# Designing a nanobody against a DUF503 protein

The site on this DUF503 domain-containing protein from Thermotogota poses a problem of mixed chemistry. Along a helix and the strand beside it, acidic side chains lie among nonpolar ones. A binder has to cover the nonpolar surface while leaving nearby charges and backbone groups with either water or a polar partner.

Target sequence: MNKPVCCKYEVTLRVDGLFSLKSKRSLVGRLKTVLGTRWKVCVCESHRQDDLKYIGLTIAYLASTRNQAEDILHRLGVALEEESNGIIESSELSTC

Starting nanobody (VHH) sequence: EVQLVESGGGLVQAGGSLRLSCVASGITGRLYYMAWYRQPPGNERDWVATILFSYKTYADSVKGRFTVSRDNAKNTLYLQMNSLEPEDTATYYCWDRQRNIWGQGTLVTVSS

The predicted pose of the binder on its target:
């Protein structure tokens, strides 16, 4: 099991207290910057772009093992909730 | 002082169902990264299922028969076990992976 795992993590965050799309875009930008600089991941906003209650992200990364893929997903999820002051409502991991 | 306590085990006939519970006490925060393991008599502890936020994954031997779920309001992890087979006989343990804490186990016996 030494084959690298290519991971796609789709996540929906529920965030209260956003009153404009401008405020949401600022938060999304900060989340992308934190994840991109602190982690070995690529991030894009992939869904719920016009919904003030939710942020939809897709995150891509490589892992050495399935266990590492899940450990990274856990740490990414915690970081997302801390930086957004929100709650992860859905998480989906797929591998290639 | 964090503790995990499993319950819901017992004797059941093949083809039957059980729901196991794992109640967490003394925790601060939420239960994100939890798993079920089982130890058949005389064997090593085997992975059964993982729940990570809302992402769920299962061992091949239990896919389609077992379902893991979590109720964060009650700090409780569940394992719904359907279509039980004698090979499912084991002591079932819950594991809080983020805190590295194990429960004491609950025995499930499946008779033919």
């Amino acid at each position: 099991m030494n084959k690298p795992v290519c991971c796609k993590y789709e996540v929906t965050l529920r965030v209260d207290g956003l009153f404009s799309l401008k405020s949401k875009r600022s938060l999304v930008g900060r989340l992308k910057t934190v994840l991109g600089t602190r982690w070995k991941v690529c991030v894009c906003e992939s869904h719920r772009q016009d919904d003030l209650k939710y942020i939809g992200l897709t995150i891509a990364y490589l892992a050495s093992t399935r266990n590492q893929a899940e450990d990274i997903l856990h740490r990414l999820g915690v970081a997302l909730e801390e930086e957004s002051n929100g709650i992860i409502e859905s998480s989906e991991l797929s591998t290639c | 002082e964090v503790q995990l306590v499993e319950s819901g085990g017992g004797l059941v006939q093949a083809g039957g169902s059980l729901r196991l519970s794992c109640v967490a006490s003394g925790i601060t925060g939420r239960l994100y990264y939890m798993a079920w393991y089982r130890q058949p008599p005389g064997n090593e502890r085997d992975w059964v299922a993982t729940i990570l936020f809302s992402y769920k994954t299962y061992a091949d031997s239990v896919k389609g028969r077992f379902t893991v779920s979590r109720d964060n309001a009650k700090n409780t992890l569940y394992l719904q076990m359907n279509s039980l087979e004698p090979e499912d006989t084991a002591t079932y343990y819950c594991w809080d992976r983020q805190r590295n804490i194990w429960g004491q186990g609950t025995l499930v016996t499946v008779s033919s």

All structures and outcomes here are computed rather than measured, and real binding may differ. Numbering is sequential along each chain and follows no antibody scheme.

In the starting design, CDR1 meets the target helix: R30 forms a salt bridge with target E81, Y32 contacts V78 and E81, and Y33 lies against E70 and H74 while hydrogen-bonding to D71. In CDR2, L52 and F53 cover the helix around target L73 and H74, and S54 and Y55 reach the strand at S91. From CDR3, R97 forms a salt bridge with target D71. Each mutant is made from the best design so far and compared with it.

## 1. R97L

With R97L in CDR3, computed binding goes down sharply. Leucine cannot replace the arginine's salt bridge to target D71, and the mutant has no reliable predicted placement on the target. The lost charge pair is the likely cause, and R97 stays.

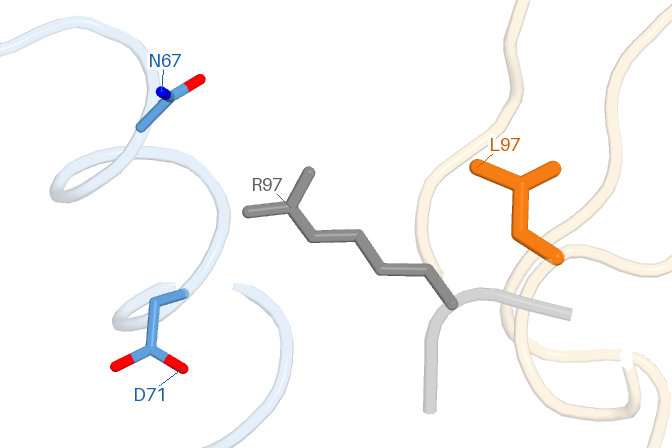
R97L beside target N67 and D71, with the old side chain in gray, the new one in orange and target residues in blue. Only one of the repeated predictions is pictured each time, with dashes for its possible hydrogen bonds; a bond that most other predictions lack is treated as absent in the text.

## 2. L52Y/S54N/Y55R

The CDR2 mutations L52Y/S54N/Y55R send computed binding far down. Originally, L52 rests on target E70, L73 and H74, S54 hydrogen-bonds to the S91 backbone, and Y55 bonds to R66 while lying against S91 and L93. The mutant's position is too uncertain to assign new contacts. Crowding by the larger Y52 is plausible, but no single mutation can be blamed, and all are dropped.

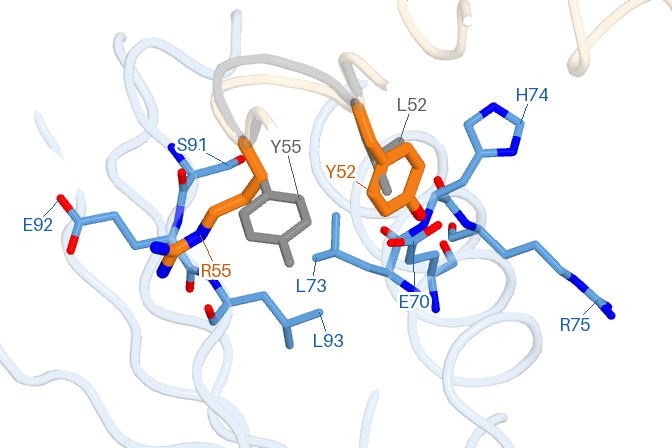
L52Y and Y55R, overlaid on the earlier design's pose, near target E70, L73, H74, S91 and L93.

## 3. Y55I

Y55I makes computed binding go up. This CDR2 position gives up its hydrogen bond to target R66 and its contact with L93, keeps S91, and now touches L73 and E92. The compact, branched isoleucine seems to suit the space between helix and strand well enough to outweigh the lost bond. This mutant becomes the best design so far.

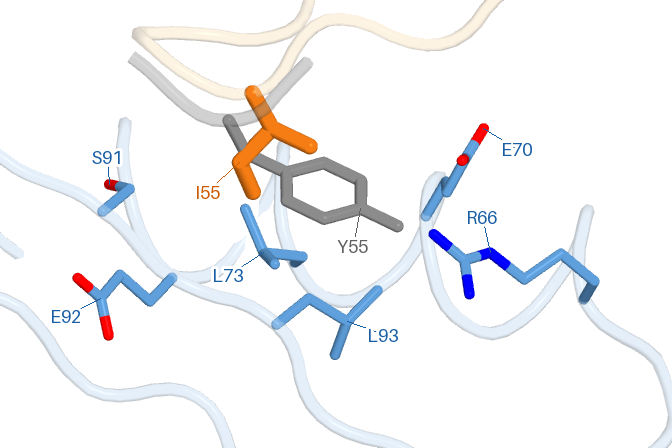
Y55I among target R66, E70, L73, S91, E92 and L93.

## 4. L52A

After L52A in CDR2, computed binding goes down steeply. Leucine spans target E70, L73 and H74, whereas the alanine mutant cannot be placed with confidence. A methyl group is probably too small to cover this part of the helix, and L52 is retained.

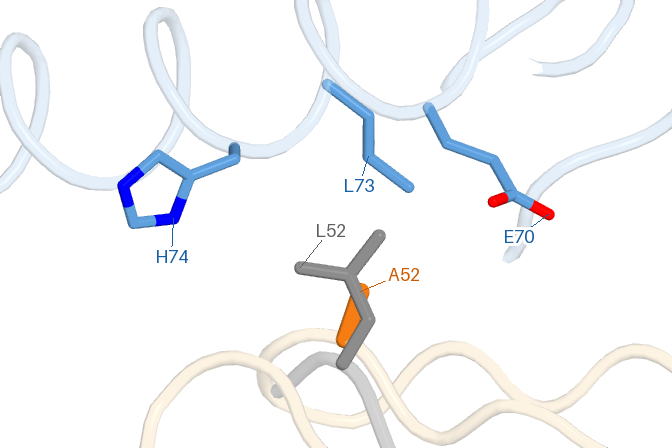
L52A facing target E70, L73 and H74.

## 5. T50H/S54T/Q98E

With T50H/S54T/Q98E, computed binding goes up. In CDR2, T50 has no consistent partner, but H50 reaches target E70 and hydrogen-bonds to it. T54 keeps the bond to the target S91 backbone and adds contact with S90. In CDR3, E98 lies against target H74 as glutamine does and adds a hydrogen bond. Binder Y33 meanwhile loses its bond to D71, and bonds to E70 in the new design.

Pairing histidine with a carboxylate is a plausible source of the gain, though this mutant alone cannot divide the credit. All three mutations are carried forward.

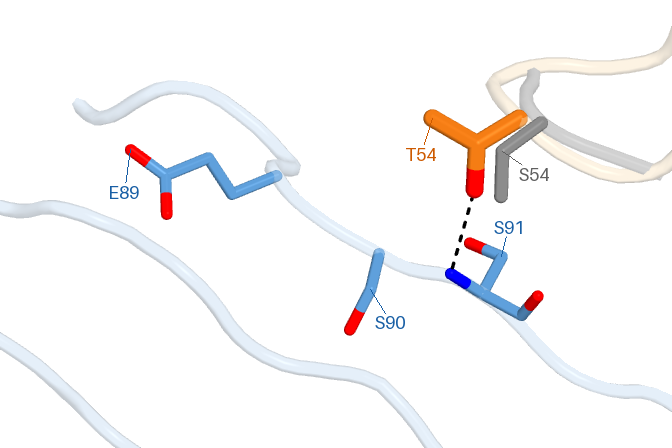
S54T next to target E89, S90 and S91.

## 6. L52V/F53M/I55L

L52V/F53M/I55L keeps these CDR2 positions hydrophobic, yet computed binding goes down a long way. V52 touches the same helix residues as leucine. M53 keeps target L73, H74 and G77 but loses the phenylalanine's contacts with V78 and I88. L55 leaves L73, S91 and E92 for L93. Elsewhere in the binder, T54 gains a hydrogen bond to S91 and Y33 loses its bond to E70. Shape appears to matter beyond hydrophobicity, although the effects cannot be separated. None of these mutations is kept.

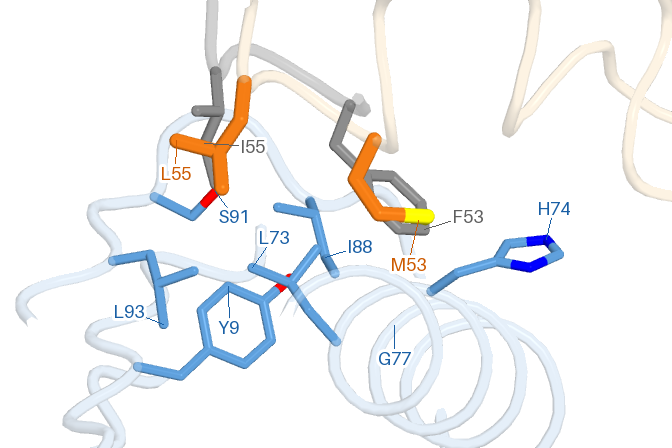
F53M and I55L with target Y9, L73, H74, G77, I88, S91 and L93.

## 7. L52F/F53D/E98L

For L52F/F53D/E98L, computed binding goes down heavily. The prediction offers no dependable arrangement of the complex, so only the old contacts can guide an explanation. L52F adds bulk against target E70, L73 and H74. F53D brings a charge to the largely nonpolar patch around L73, V78 and I88, and E98L removes the group that bonds to H74. Any of these could contribute, and the set is discarded.

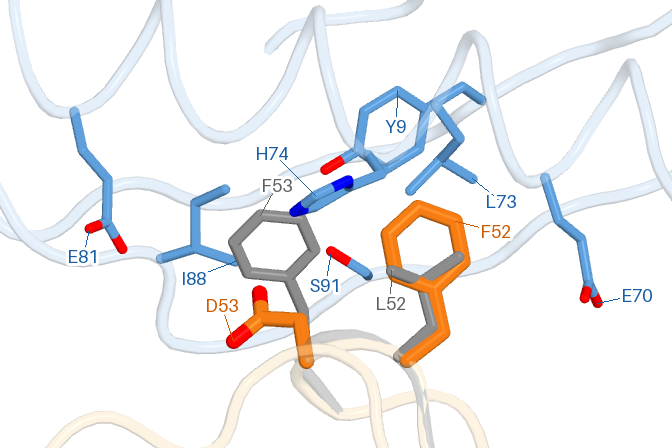
F53D and L52F, overlaid on the earlier design's pose, near target E70, L73, H74, E81 and I88.

## 8. L52M

L52M alone takes computed binding far down. Methionine still meets target E70, L73 and H74, so its own contacts do not explain the drop. Around it, binder F53 loses L73, Y33 loses its hydrogen bond to E70, and T54 gains one to S91. The longer, flexible side chain may disturb the fit of its neighbors. Leucine stays.

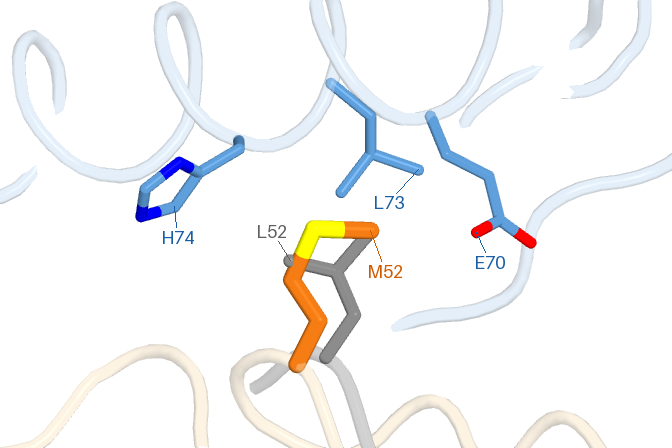
L52M against target E70, L73 and H74.

## 9. T54S

T54S restores the original serine in CDR2 and leaves computed binding about the same. Contact with target S90 disappears, while the hydrogen bond to the S91 backbone remains. This suggests that threonine's extra methyl group adds little. The best design so far keeps T54.

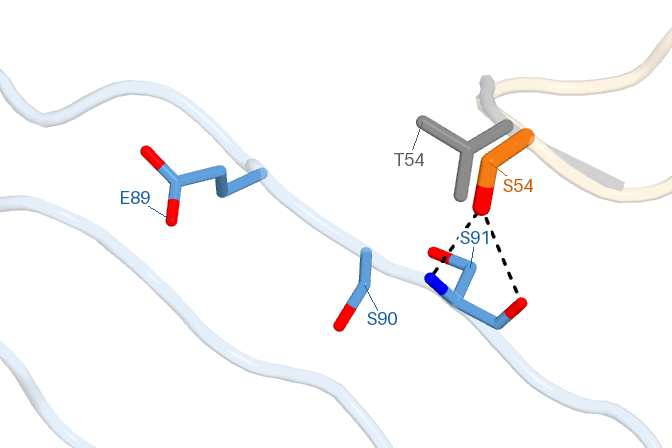
T54S alongside target E89, S90 and S91.

## 10. T54I

With T54I, computed binding goes down markedly. Isoleucine lies against target S90 and S91 but has no hydroxyl, and the hydrogen bond to the backbone is gone. Since serine and threonine both make that bond and fare alike, a small hydroxyl-bearing side chain seems to be what the strand needs here. T54I is dropped.

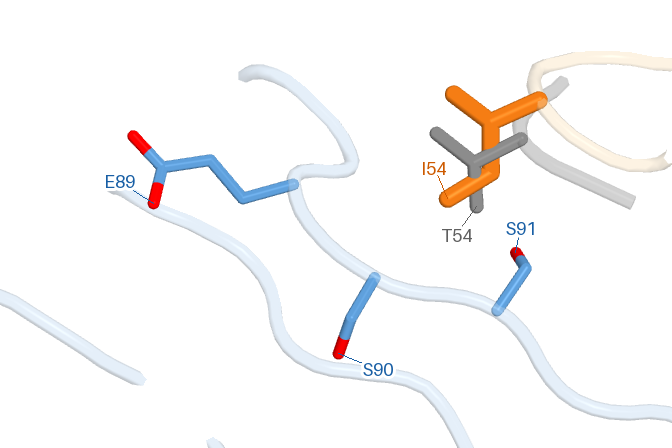
T54I alongside target E89, S90 and S91.

## 11. H50F

H50F in CDR2 drives computed binding sharply down. Histidine touches and hydrogen-bonds to target E70, whereas phenylalanine finds no lasting contact. Binder Y33 also moves its hydrogen bond from E70 to D71 and leans on that residue. The ring nitrogens, which phenylalanine lacks, probably make histidine the better neighbor for a carboxylate. H50 remains.

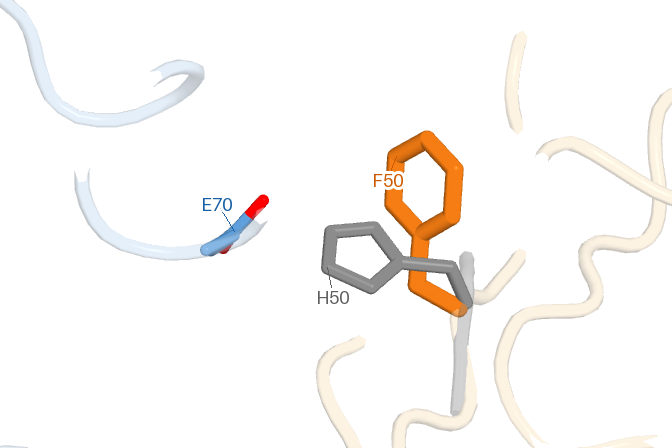
H50F near target E70.

## 12. I55H

On introducing I55H, computed binding goes down by a wide margin. Isoleucine's contacts with target L73, S91 and E92 give way to contact with L93, as happens with leucine in mutant 6. Tyrosine, leucine and histidine all miss L73, which suggests that isoleucine's advantage lies in touching helix and strand together. I55 is retained.

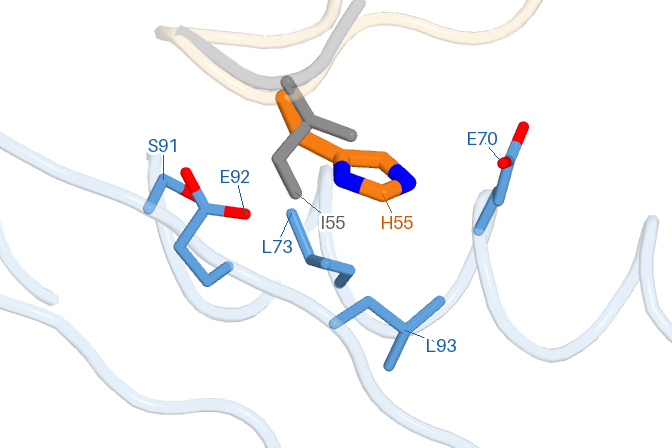
I55H among target E70, L73, S91, E92 and L93.

## 13. R97N

R97N brings computed binding steeply down. The short, neutral asparagine loses the salt bridge to target D71 and only grazes H74. Binder Y33 also loses its hydrogen bond to E70, while T54 gains one to S91. Polarity alone apparently cannot stand in for arginine's reach and charge, and the mutation is set aside.

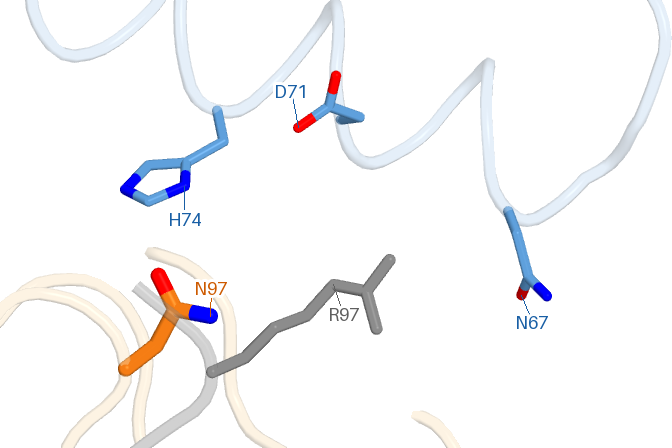
R97N with target N67, D71 and H74.

## 14. R97Y

With R97Y, computed binding goes down, though less severely than with asparagine. Tyrosine reaches target D71 with a hydrogen bond and rests against H74. A neutral bond to the carboxylate seems to recover only part of what the salt bridge provides, so R97 stays.

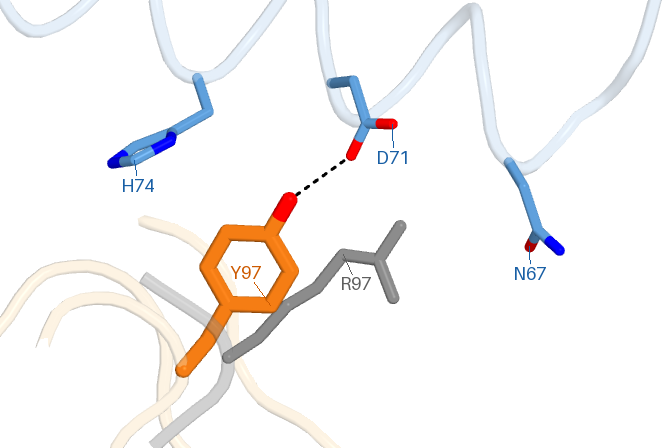
R97Y with target N67, D71 and H74.

## 15. F53M

When F53M is made alone, computed binding goes down. The aromatic ring covers target L73, H74, G77, V78 and I88, of which methionine keeps only G77. Its CDR2 neighbors adjust: T54 gains contact with I88 and a hydrogen bond to S91, and I55 trades S91 for Y9. Glycine leaves the helix surface open at G77, and a broad ring probably fills that space better than a thin chain. F53 is kept.

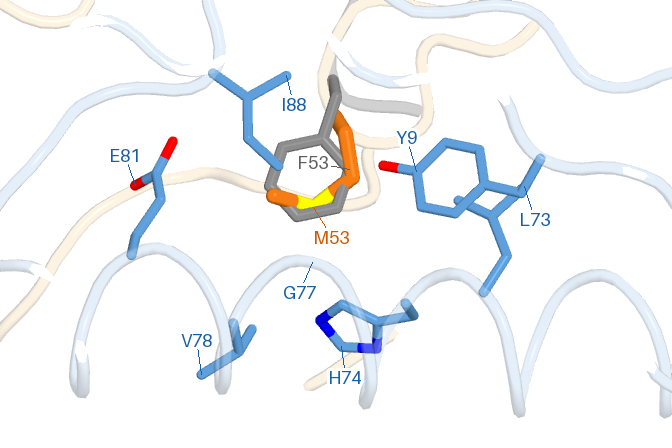
F53M surrounded by target Y9, L73, H74, G77, V78, E81 and I88.

## 16. E98G

E98G in CDR3 leaves computed binding essentially unchanged. Glutamate lies against target H74 and hydrogen-bonds to it, while glycine hardly reaches it, so this interaction seems to contribute little. Together with mutants 9 and 11, this points to H50 as the likeliest source of the gain in mutant 5, although T50H is not tested alone. E98 remains in the best design so far.

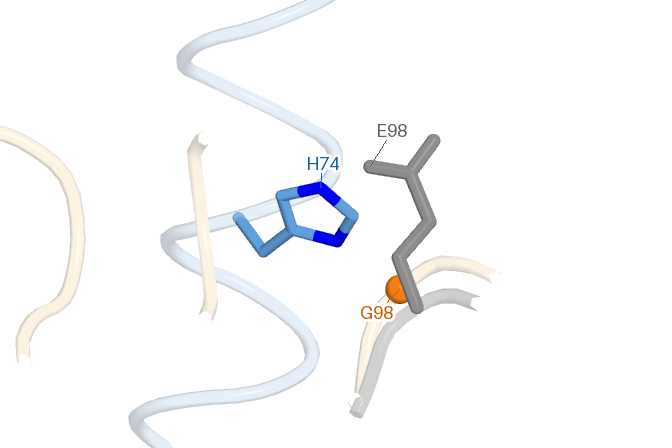
E98G beside target H74.

## 17. Y32H

With Y32H in CDR1, computed binding goes up. Tyrosine rests on target V78 and E81 and hydrogen-bonds to E81, and histidine keeps only the hydrogen bond. The contacts therefore do not explain the gain. One possibility is that a smaller, more polar ring sits more easily beside the carboxylate. Y32H is carried forward.

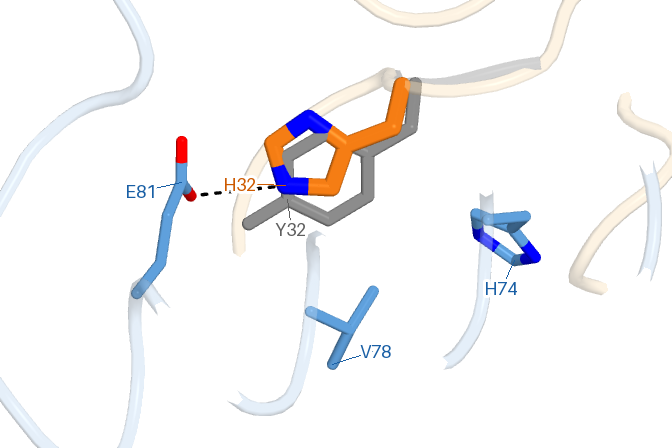
Y32H near target H74, V78 and E81.

## 18. Y33F

After Y33F in CDR1, computed binding holds roughly level. Removing the hydroxyl ends the hydrogen bond to target E70, but the ring stays on H74 and also lies against E70. The bond appears dispensable, so its loss is unlikely by itself to explain the drops in mutants 6, 8, 11 and 13. Y33 is retained.

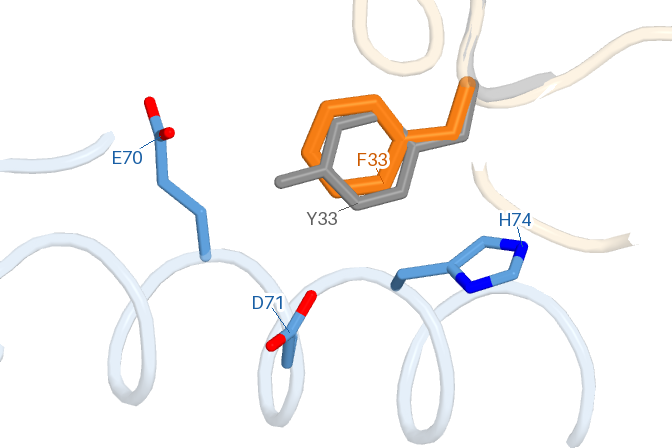
Y33F facing target E70, D71 and H74.

## The final design and what the target wants

The best design overall is mutant 17, which carries Y32H/T50H/S54T/Y55I/Q98E. Its computed binding is far above that of the start, and its interface is predicted with confidence.

Final sequence: EVQLVESGGGLVQAGGSLRLSCVASGITGRLHYMAWYRQPPGNERDWVAHILFTIKTYADSVKGRFTVSRDNAKNTLYLQMNSLEPEDTATYYCWDRERNIWGQGTLVTVSS

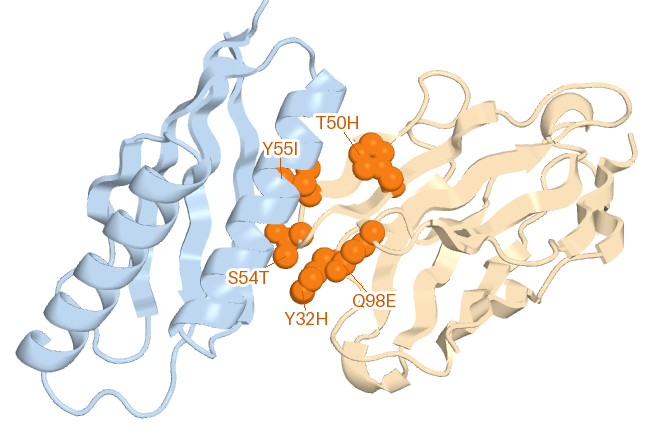
The whole final complex, with the target in pale blue, the binder in pale orange and side chains that differ from the start as orange spheres.

The predictions favor a closely fitted hydrophobic center in CDR2. That means leucine at 52 against target E70, L73 and H74, phenylalanine at 53 reaching from the helix to I88, and isoleucine at 55 linking L73 to the strand. Beside them, position 54 does best with serine or threonine, hydrogen-bonded to the target S91 backbone.

Around this center, they favor positive charges or hydrogen-bond donors facing the helix's acidic residues: arginine at 97 for target D71, histidine at 50 for E70, and histidine at 32 for E81. Binder R30 also pairs with E81 and bonds to the G86 backbone, though no mutant tests its importance. There is more freedom at 33, where phenylalanine serves about as well as tyrosine, and at 98, which tolerates glycine.

The changes to avoid, according to the predictions, are shrinking or reshaping L52, replacing the ring at 53 with a flexible chain, putting tyrosine or histidine at 55, swapping the polar groups at 50 or 54 for hydrocarbon, and removing the charge at 97.